Antibody variants against a Lautropia acyl CoA binding protein

The surface this antibody Fv covers on acyl CoA binding protein from Lautropia is mostly helical, with adjoining loops, and mixes aromatic and aliphatic side chains with polar and charged ones. All structures and changes in binding described here come from computation, not measurement.

Target sequence: MTGGYVMSSLEDAFRKAQQDVHDLSVPPGRIMQLRLYALFMQATSGNASGARPGFSDFEARSRWDAWQALSGLAREDAMSEYIAEAGRLKYRQLLGAV

Starting design: VH: QVQLVESGGGVVRPGRSLRLSCAASGFNFFFSSMNWVRQAPGKGLEWVAYIDFDGINKYYRDSVKGRFTISRDDSKNTLYLQMNSLRTEDTAVYYCAREFELFGLASTREKYMDVWGLGTTVTVSS VL: DIVMTQSPLSLSVTPGEPASISCRSSQSVVDSYGNNYLDWYLQKPGHSPQLLIYLASNRFSGVPDRFSGSGSGTEYTLKISRVEAEDVGVYYCMQSLEVPFTFGQGTKLEIK

This is the structural model for those sequences.
């Protein structure tokens, strides 16, 4: 085996967590979906930027507000929290809403 | 398991409207970007429209811009295509397709359309 | 628009023999990080399309290892090492680098 990068264990876990969240057959409720969205955006894009979406676009505004609330959280910490949330949701799905 | 089911197709005259629906189940629709792809009788595949998982970015092929609107309702796990001012060249089977996309810290990305519906037929004729 | 050109448009193959389908793009479908945004789909008779290969060379889950993809830049190839009866259908390449996303014309594969 020659050359190539070994991906960090955090990045590997974050990619796996994204797949797990995407593949949830029974997705969590809206509050948890917005939390996962906020953690994902903080991890991949950093602090929320730009103008807050207008009040007529409730969905966009809710997503932006959840993301903005995480401003200052380090990207790696957002990844770790996302991974933890994804793991809990996957475990609960396997056990049937225990 | 993972499933996409299109509906809303039919036979209409030119200038009329139809609304297609794509019902998603067995996966987390909230985090899925979505596409509409069509296929005219005896022809190849043609991409029509795309919507991001968060609904912010929407893209259309030029021939449908201004006439078609893609949208999503995450509370219903449903993708829509509103088709106005229909033309005979819009006659096709319309598929919805889930786009799977993974992000890393660096330049590593994976994206592809891994789940397709069975299609719904739209016929526009005089 | 990036035009995707497939060749051949039709292919008749004896079972057990290899097949090769090429796809050329009118401009590079590689992003600044080196990812090749070129996918291959198979549409079997009477069915919706199914993904075979993504990012030029990655086999999608469940796709037999007799399918392989290669290429970079503007030239890509799908190979089937030993064609089987179940491989009959129309093969499409597609670029997803930039909108509008575009498909090739399709290559119909038949068994002799």
């Amino acid at each position: 085996m020659t050359g190539g990068y070994v991906m960090s264990s955090l990045e590997d876990a974050f990619r796996k967590a994204q797949q797990d969240v995407h593949d949830l057959s029974v997705p969590p409720g809206r509050i948890m979906q917005l939390r996962l969205y906020a953690l994902f955006m903080q991890a991949t894009s950093g602090n929320a930027s730009g103008a807050r979406p207008g009040f007529s676009d409730f969905e966009a505004r809710s997503r932006w507000d959840a993301w903005q609330a995480l401003s200052g959280l380090a990207r790696e910490d957002a990844m770790s929290e996302y991974i933890a949330e994804a793991g809990r949701l996957k475990y609960r799905q396997l056990l049937g809403a225990v | 398991q993972v499933q996409l089911v299109e509906s809303g197709g039919g036979v209409v005259r030119p200038g009329r409207s139809l609304r297609l629906s794509c019902a998603a189940s067995g996966f987390n629709f909230f985090f899925s970007s979505m596409n509409w792809v069509r296929q005219a009788p005896g022809k190849g595949l043609e991409w029509v429209a795309y919507i991001d998982f968060d609904g912010i970015n929407k893209y259309y092929r030029d021939s449908v811009k201004g006439r078609f609107t893609i949208s999503r309702d995450d509370s219903k796990n449903t993708l829509y295509l509103q088709m106005n001012s229909l033309r005979t060249e819009d006659t096709a089977v319309y598929y919805c397709a889930r786009e799977f996309e993974l992000f890393g810290l660096a330049s590593t990305r994976e994206k592809y359309m891994d789940v397709w519906g069975l299609g719904t037929t739209v016929t526009v004729s005089s | 628009d990036i035009v995707m050109t497939q060749s051949p448009l039709s292919l008749s193959v004896t079972p057990g023999e290899p097949a090769s389908i090429s796809c050329r793009s009118s401009q590079s479908v590689v992003d600044s990080y080196g990812n090749n945004y070129l996918d291959w789909y198979l549409q079997k008779p009477g069915h919706s399309p199914q993904l075979l290969i993504y990012l030029a060379s990655n086999r999608f889950s469940g796709v037999p290892d007799r399918f392989s993809g290669s290429g970079s830049g503007t030239e890509y190839t799908l190979k089937i090492s030993r064609v089987e009866a179940e491989d009959v259908g129309v093969y499409y390449c597609m670029q997803s680098l930039e909108v509008p996303f575009t498909f090739g014309q399709g290559t119909k594969l038949e068994i002799k």

Numbering runs sequentially along each chain, not by an antibody scheme. Antibody residues are marked heavy or light, and unmarked residues belong to the target. In the starting model, heavy CDR-H1 lies over Val21, His22 and Gln33, CDR-H2 meets Tyr37, Phe40 and Arg63, and CDR-H3 follows the helix from Glu11 to His22. Each step is made from, and compared with, the best design so far, called the parent.

Step 1 combines heavy p.Asn28Met and heavy p.Phe30Tyr in CDR-H1. Next to the parent, this variant is predicted to bind far worse. Heavy Asn28 hydrogen-bonds to Gln33 and the backbones of Val21 and His22, while heavy Phe30 rests against Gln33, Tyr37 and Arg63. The variant cannot be placed reliably on the target, so its contacts are unknown, and neither replacement can be blamed alone.

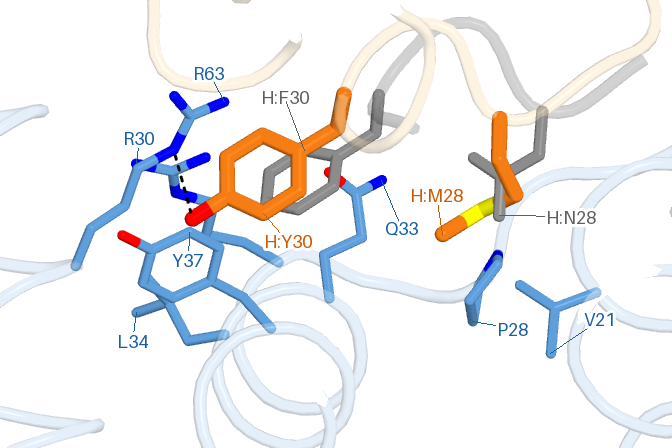
Heavy p.Asn28Met and p.Phe30Tyr near Val21, Gln33, Tyr37 and Arg63, with old side chains gray, new ones orange and target residues blue. Here and below, any dashes link polar atoms that lie close in one sampled model; some don't hold up in repeat predictions, and the text doesn't count them.

Step 2 is heavy p.Phe53Val in CDR-H2. With it in place, modelled binding is weaker than the parent's. Heavy Phe53 lies against the rings of Tyr37 and Phe40. The variant's structure is uncertain, but valine is plausibly too short to cover this aromatic patch.

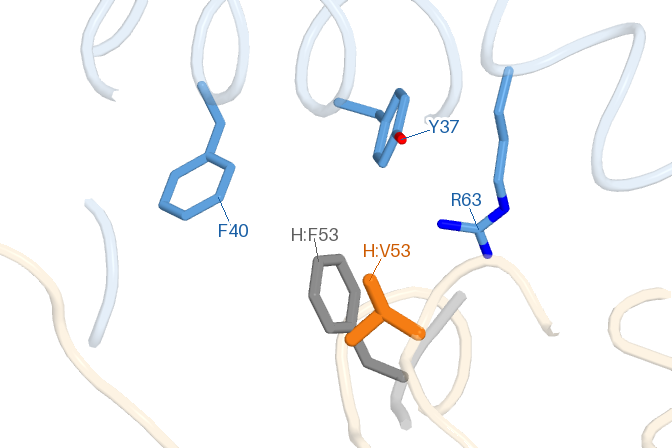
Heavy p.Phe53Val with Tyr37, Phe40 and Arg63.

Step 3 examines heavy p.Asn28Asp, and the computed result is a large loss relative to the parent. No dependable model of the complex emerges. Aspartate keeps the shape of asparagine but adds a charge and lacks its amide donor, which suggests that donating a hydrogen bond to the Val21 backbone matters.

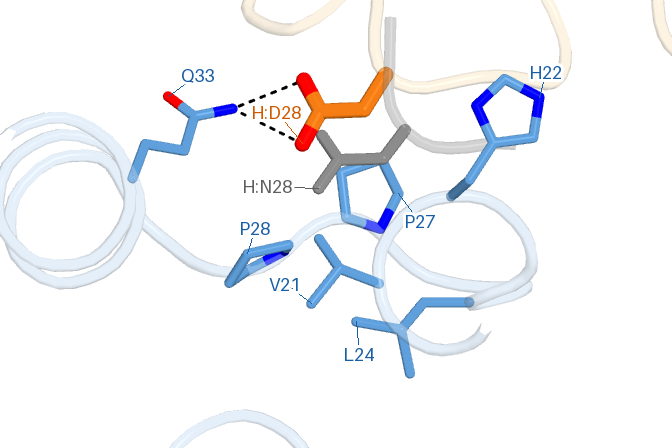
Heavy p.Asn28Asp with Val21, His22, Pro27 and Gln33.

Step 4 pairs heavy p.Asn28Thr with heavy p.Asp54Pro. Compared with the parent, the variant is expected to bind far worse. Besides the amide of heavy Asn28, it gives up heavy Asp54 in CDR-H2, which hydrogen-bonds to Tyr37 and touches Arg63. Proline could also distort the loop, but the new contacts are uncertain and the two effects are not separated.

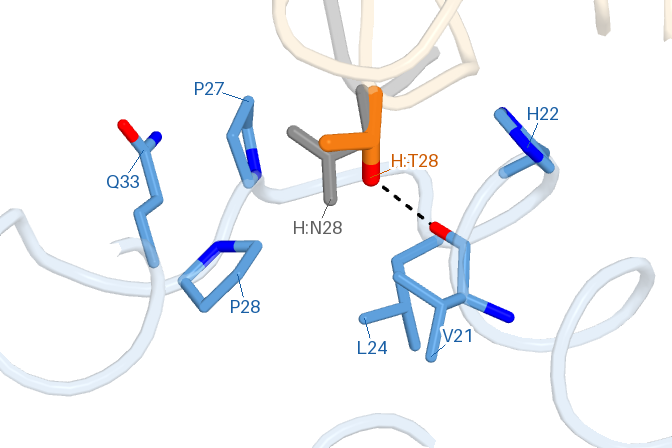
Heavy p.Asn28Thr with Val21, His22, Pro27 and Gln33.

Step 5 puts heavy p.Ala106His into CDR-H3, and predicted binding is stronger than for the parent. The alanine only grazes Glu11, whereas the histidine hydrogen-bonds to it through its backbone. Elsewhere, heavy Phe31 gains a backbone hydrogen bond to His22, and heavy Arg98 a salt bridge with Asp23. The benefit may therefore come from how the loops settle more than from the imidazole itself. This variant becomes the parent.

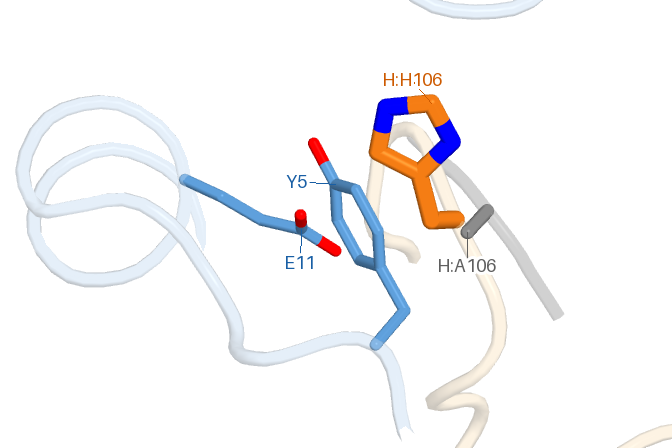
Heavy p.Ala106His with Tyr5 and Glu11.

Step 6 tests heavy p.Leu102Tyr in CDR-H3, and the result is a predicted gain over the parent. Leucine touches Gln18 and Gln19; tyrosine lies along Arg15 and Gln18 and hydrogen-bonds to Glu11. A flat ring with a polar tip seems well suited to these long side chains on successive helical turns. The replacement is kept.

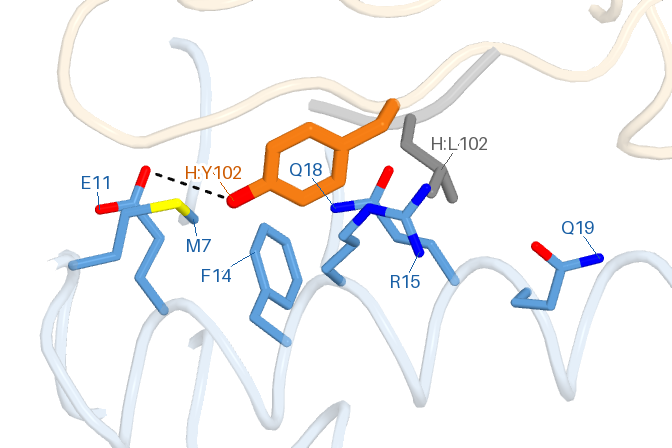
Heavy p.Leu102Tyr with Glu11, Arg15, Gln18 and Gln19.

Step 7 is heavy p.Gly26Thr in CDR-H1. Beside the parent, the variant is computed to bind far worse. Heavy Gly26 just brushes Asp23, Leu24 and Ser25, and the threonine variant has no trustworthy placement. Glycine may allow a close approach or a backbone turn that a branched side chain hinders.

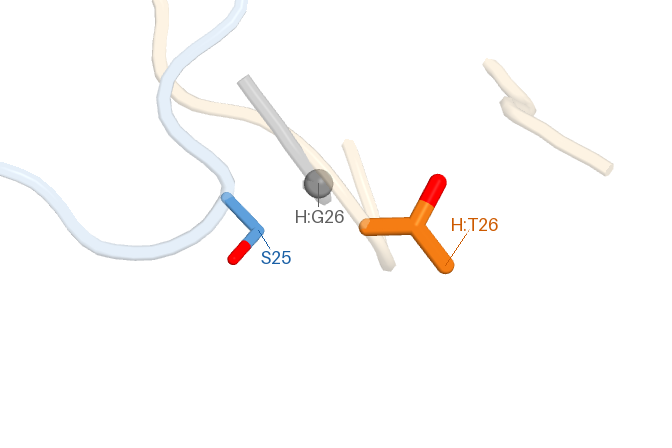
Heavy p.Gly26Thr with Ser25.

Step 8 makes heavy p.Thr108Tyr in CDR-H3. With it in place, binding is predicted to be stronger than the parent's. Although heavy Thr108 hydrogen-bonds to Glu11 and Arg15 in the starting model, it has no persistent target contact in the parent, and neither does the new tyrosine. The contacts leave the gain unexplained. The replacement is carried forward.

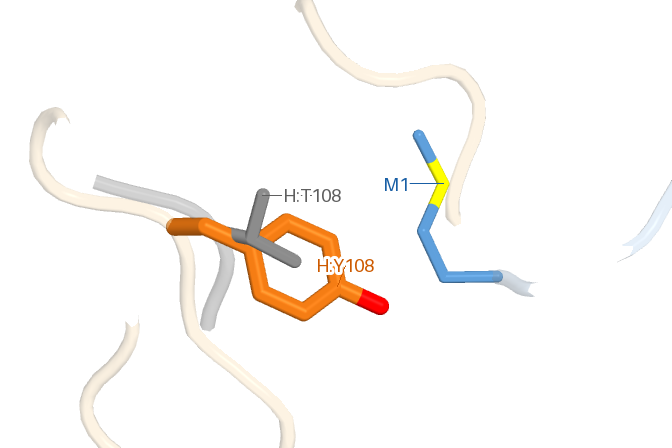
Heavy p.Thr108Tyr with Met1.

Step 9 looks at heavy p.Asp54Gly, and the modelled result is a loss relative to the parent. Aspartate sits against Tyr37 and Arg63, while glycine scarcely reaches Arg63. Removing an acidic side chain beside the arginine, and perhaps loosening the loop, could account for this.

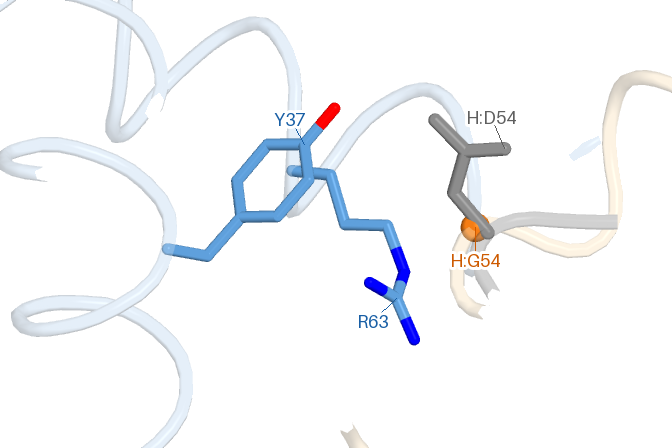
Heavy p.Asp54Gly with Tyr37 and Arg63.

Step 10 is heavy p.Tyr102Ala. Next to the parent, this variant is predicted to bind worse. The ring's contact with Arg15 and Gln18 shrinks to a faint touch on Gln18, and heavy Phe30 leaves Tyr37. Heavy Tyr108 now meets Arg15, apparently without making up for the missing ring.

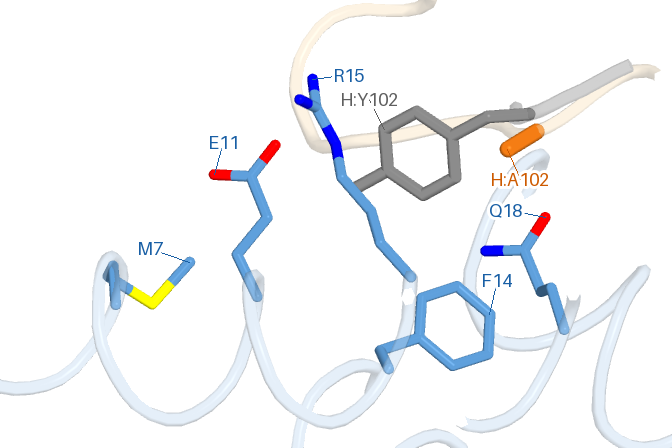
Heavy p.Tyr102Ala with Phe14, Arg15 and Gln18.

Step 11 takes heavy p.Asn28Thr alone, and with it computed binding is far weaker than for the parent. Asparagine hydrogen-bonds to Gln33 and the backbones of Val21, His22 and Leu24; threonine merely leans on Pro27, Pro28 and Gln33. Heavy Ser32 loses its hydrogen bond to His22 and heavy Arg98 its salt bridge, although heavy Phe31, Phe53 and Arg98 pick up other contacts. Packing seems a poor substitute for this polar network, and the replacement could by itself explain step 4.

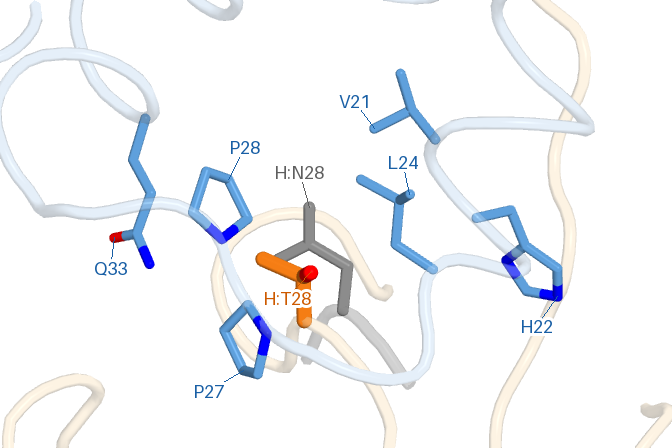
Heavy p.Asn28Thr with Val21, His22, Leu24, Pro27, Pro28 and Gln33.

Step 12 examines heavy p.Tyr102Leu, a return to the starting residue, and the prediction is a large loss against the parent. Leucine contacts Gln18 and Gln19 but leaves Arg15, and the salt bridge from heavy Glu110 to Arg15 disappears. This agrees with step 6 in favoring the ring.

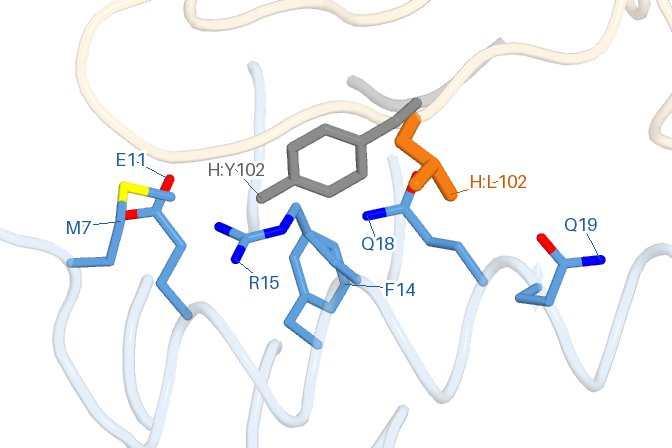
Heavy p.Tyr102Leu with Arg15, Gln18 and Gln19.

Step 13 is heavy p.Tyr102Gln. Compared with the parent, the variant is expected to bind far worse. Glutamine still lies against Arg15 and Gln18; heavy Phe30 loses Tyr37, while heavy Phe103 reaches Thr44 and heavy Tyr108 reaches Arg15. Touching the same neighbors is apparently not enough without the broad, rigid ring. The contacts do not explain why alanine costs less than glutamine or leucine.

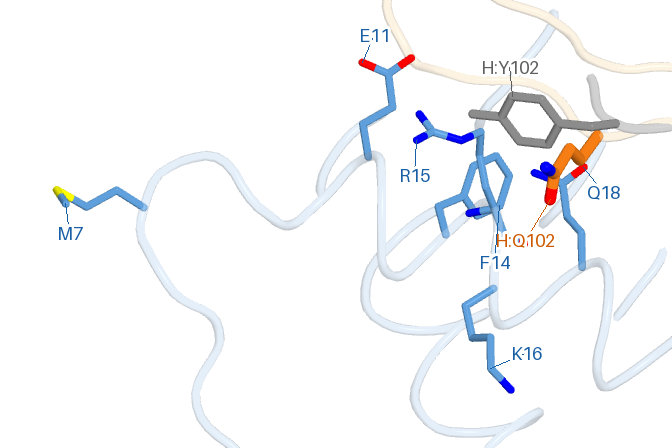
Heavy p.Tyr102Gln with Phe14, Arg15 and Gln18.

Step 14 combines heavy p.Asp52Ser in CDR-H2 with light p.Phe101Tyr in CDR-L3. With both in place, modelled binding is stronger than the parent's. Neither position holds a lasting target contact before or after, and heavy Phe30 loses its contact with Tyr37. The effect may be indirect and cannot be assigned to either replacement. Both pass into the new parent.

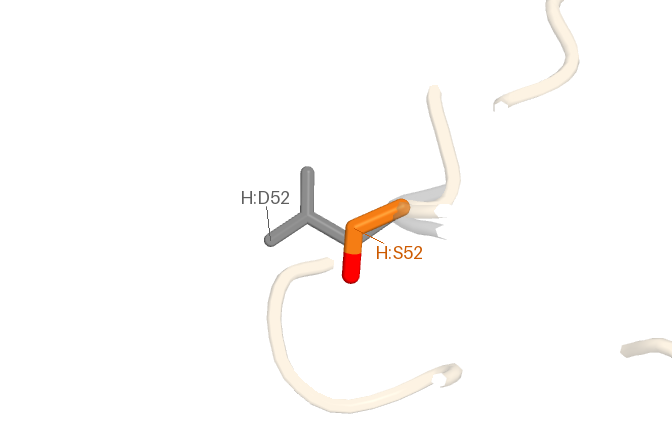
Heavy p.Asp52Ser, with no target residue near enough to draw.

Step 15 tests heavy p.Arg98Thr at the base of CDR-H3, and the computed outcome is a large loss relative to the parent. Arginine lies against His22, hydrogen-bonds to it and forms a salt bridge with Asp23. The variant's arrangement on the target is unresolved, but short, neutral threonine presumably lacks both the reach and the charge needed.

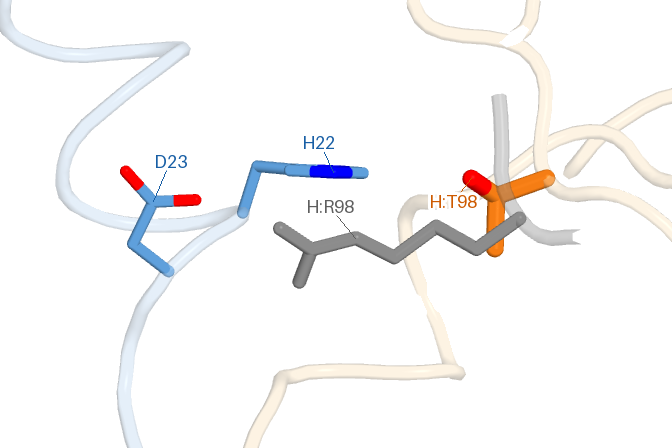
Heavy p.Arg98Thr with His22 and Asp23.

Step 16 pairs heavy p.Phe100Leu in CDR-H3 with light p.Asn58Ser in CDR-L2. Next to the parent, the variant is predicted to bind worse. Phenylalanine spans Gln18, Gln19 and His22, whereas leucine keeps only His22. Heavy Ser32 and Arg98 also lose their hold on His22, despite new packing by heavy Phe31, Asp54 and Tyr102. Light position 58 makes no consistent contact in either form, so the heavy replacement is the likelier cause, though it is not isolated.

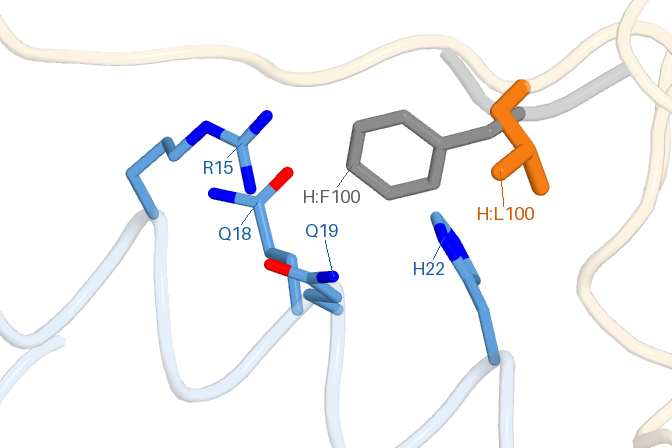
Heavy p.Phe100Leu with Gln18, Gln19 and His22.

Step 17 joins heavy p.Gly26Arg to heavy p.Asp114Glu, the latter in CDR-H3. With these in place, expected binding is far weaker than for the parent. The arginine only skims Ser25. The glutamate hydrogen-bonds to His22 but, like the aspartate, stays near the similarly charged Asp23. Heavy Asn28 loses its contacts with His22 and Gln33, while heavy Phe30 gains Val21, Pro28 and Leu36. This suggests a displaced CDR-H1, to which either replacement may contribute.

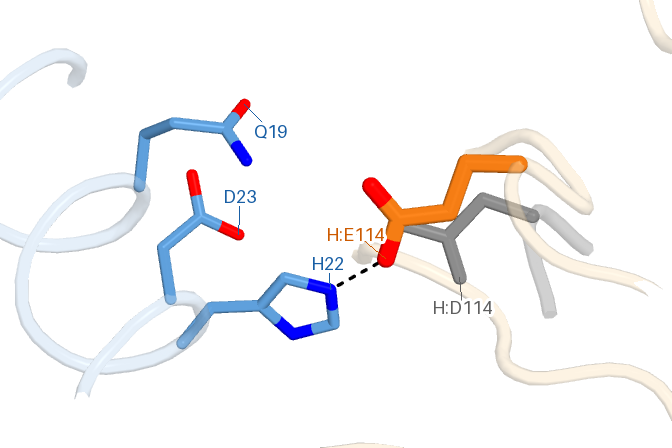
Heavy p.Asp114Glu with Gln19, His22 and Asp23.

Step 18 examines heavy p.Asp54Ala, and the result is a predicted loss relative to the parent. Alanine keeps contact with Arg63 and adds a backbone hydrogen bond to it, but Arg63 loses its contact with heavy Phe30 and its salt bridge with heavy Asp74 in the framework. Together with the glycine result, this suggests that aspartate helps hold Arg63 in a useful position.

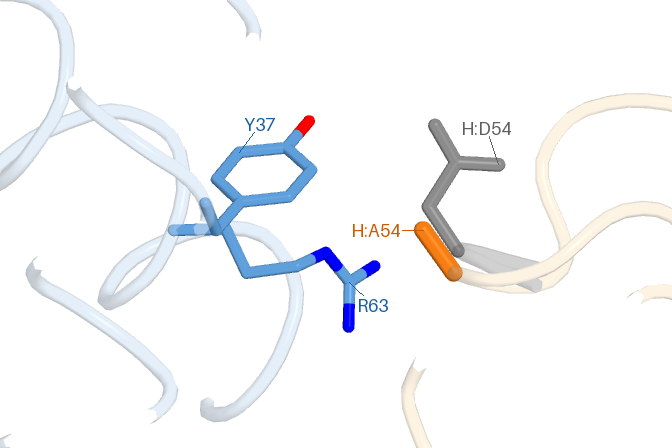
Heavy p.Asp54Ala with Tyr37 and Arg63.

The best design overall is the variant from step 14, carrying heavy p.Asp52Ser, p.Leu102Tyr, p.Ala106His and p.Thr108Tyr together with light p.Phe101Tyr. It is predicted to bind far better than the starting design, and its interface is modelled with confidence.

Final design: VH: QVQLVESGGGVVRPGRSLRLSCAASGFNFFFSSMNWVRQAPGKGLEWVAYISFDGINKYYRDSVKGRFTISRDDSKNTLYLQMNSLRTEDTAVYYCAREFEYFGLHSYREKYMDVWGLGTTVTVSS VL: DIVMTQSPLSLSVTPGEPASISCRSSQSVVDSYGNNYLDWYLQKPGHSPQLLIYLASNRFSGVPDRFSGSGSGTEYTLKISRVEAEDVGVYYCMQSLEVPYTFGQGTKLEIK

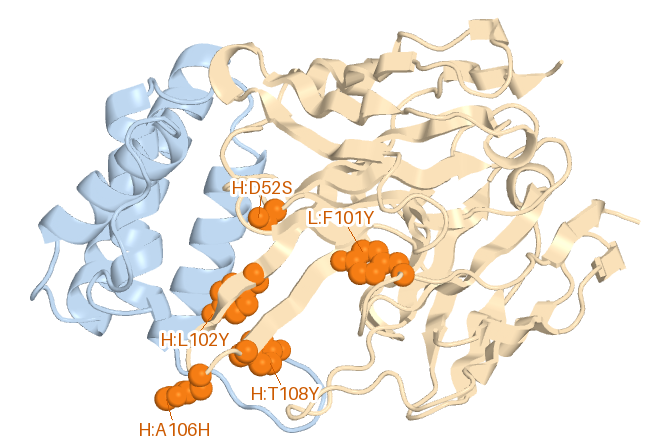
The whole final complex, with the target pale blue, the antibody pale orange and side chains that differ from the start as orange spheres.

The predictions favor an interface carried by the heavy chain, with precise polar contacts around His22. Heavy position 28 calls for asparagine, hydrogen-bonded to Gln33 and the target backbone. Heavy position 98 calls for a long, positive arginine that reaches His22 and Asp23, and heavy position 26 is best left as glycine. Beside Arg63, heavy Asp54 is preferred over small neutral residues.

Along the helices, the predictions favor aromatic rings: heavy Phe53 against Tyr37 and Phe40, heavy Tyr102 across Met7, Phe14, Arg15 and Gln18, and probably heavy Phe100 over Gln18, Gln19 and His22. Heavy His106 and heavy Tyr108 are favored for less clear reasons, although the latter meets Tyr5 and Met7 in the final model. Heavy Ser52 and light Tyr101 are supported only as a pair. The changes to avoid, by these predictions, are trading the contacting rings for smaller or flexible side chains, removing the charge at heavy 54 or 98, adding bulk at heavy 26, and replacing heavy Asn28, even with a residue of similar size.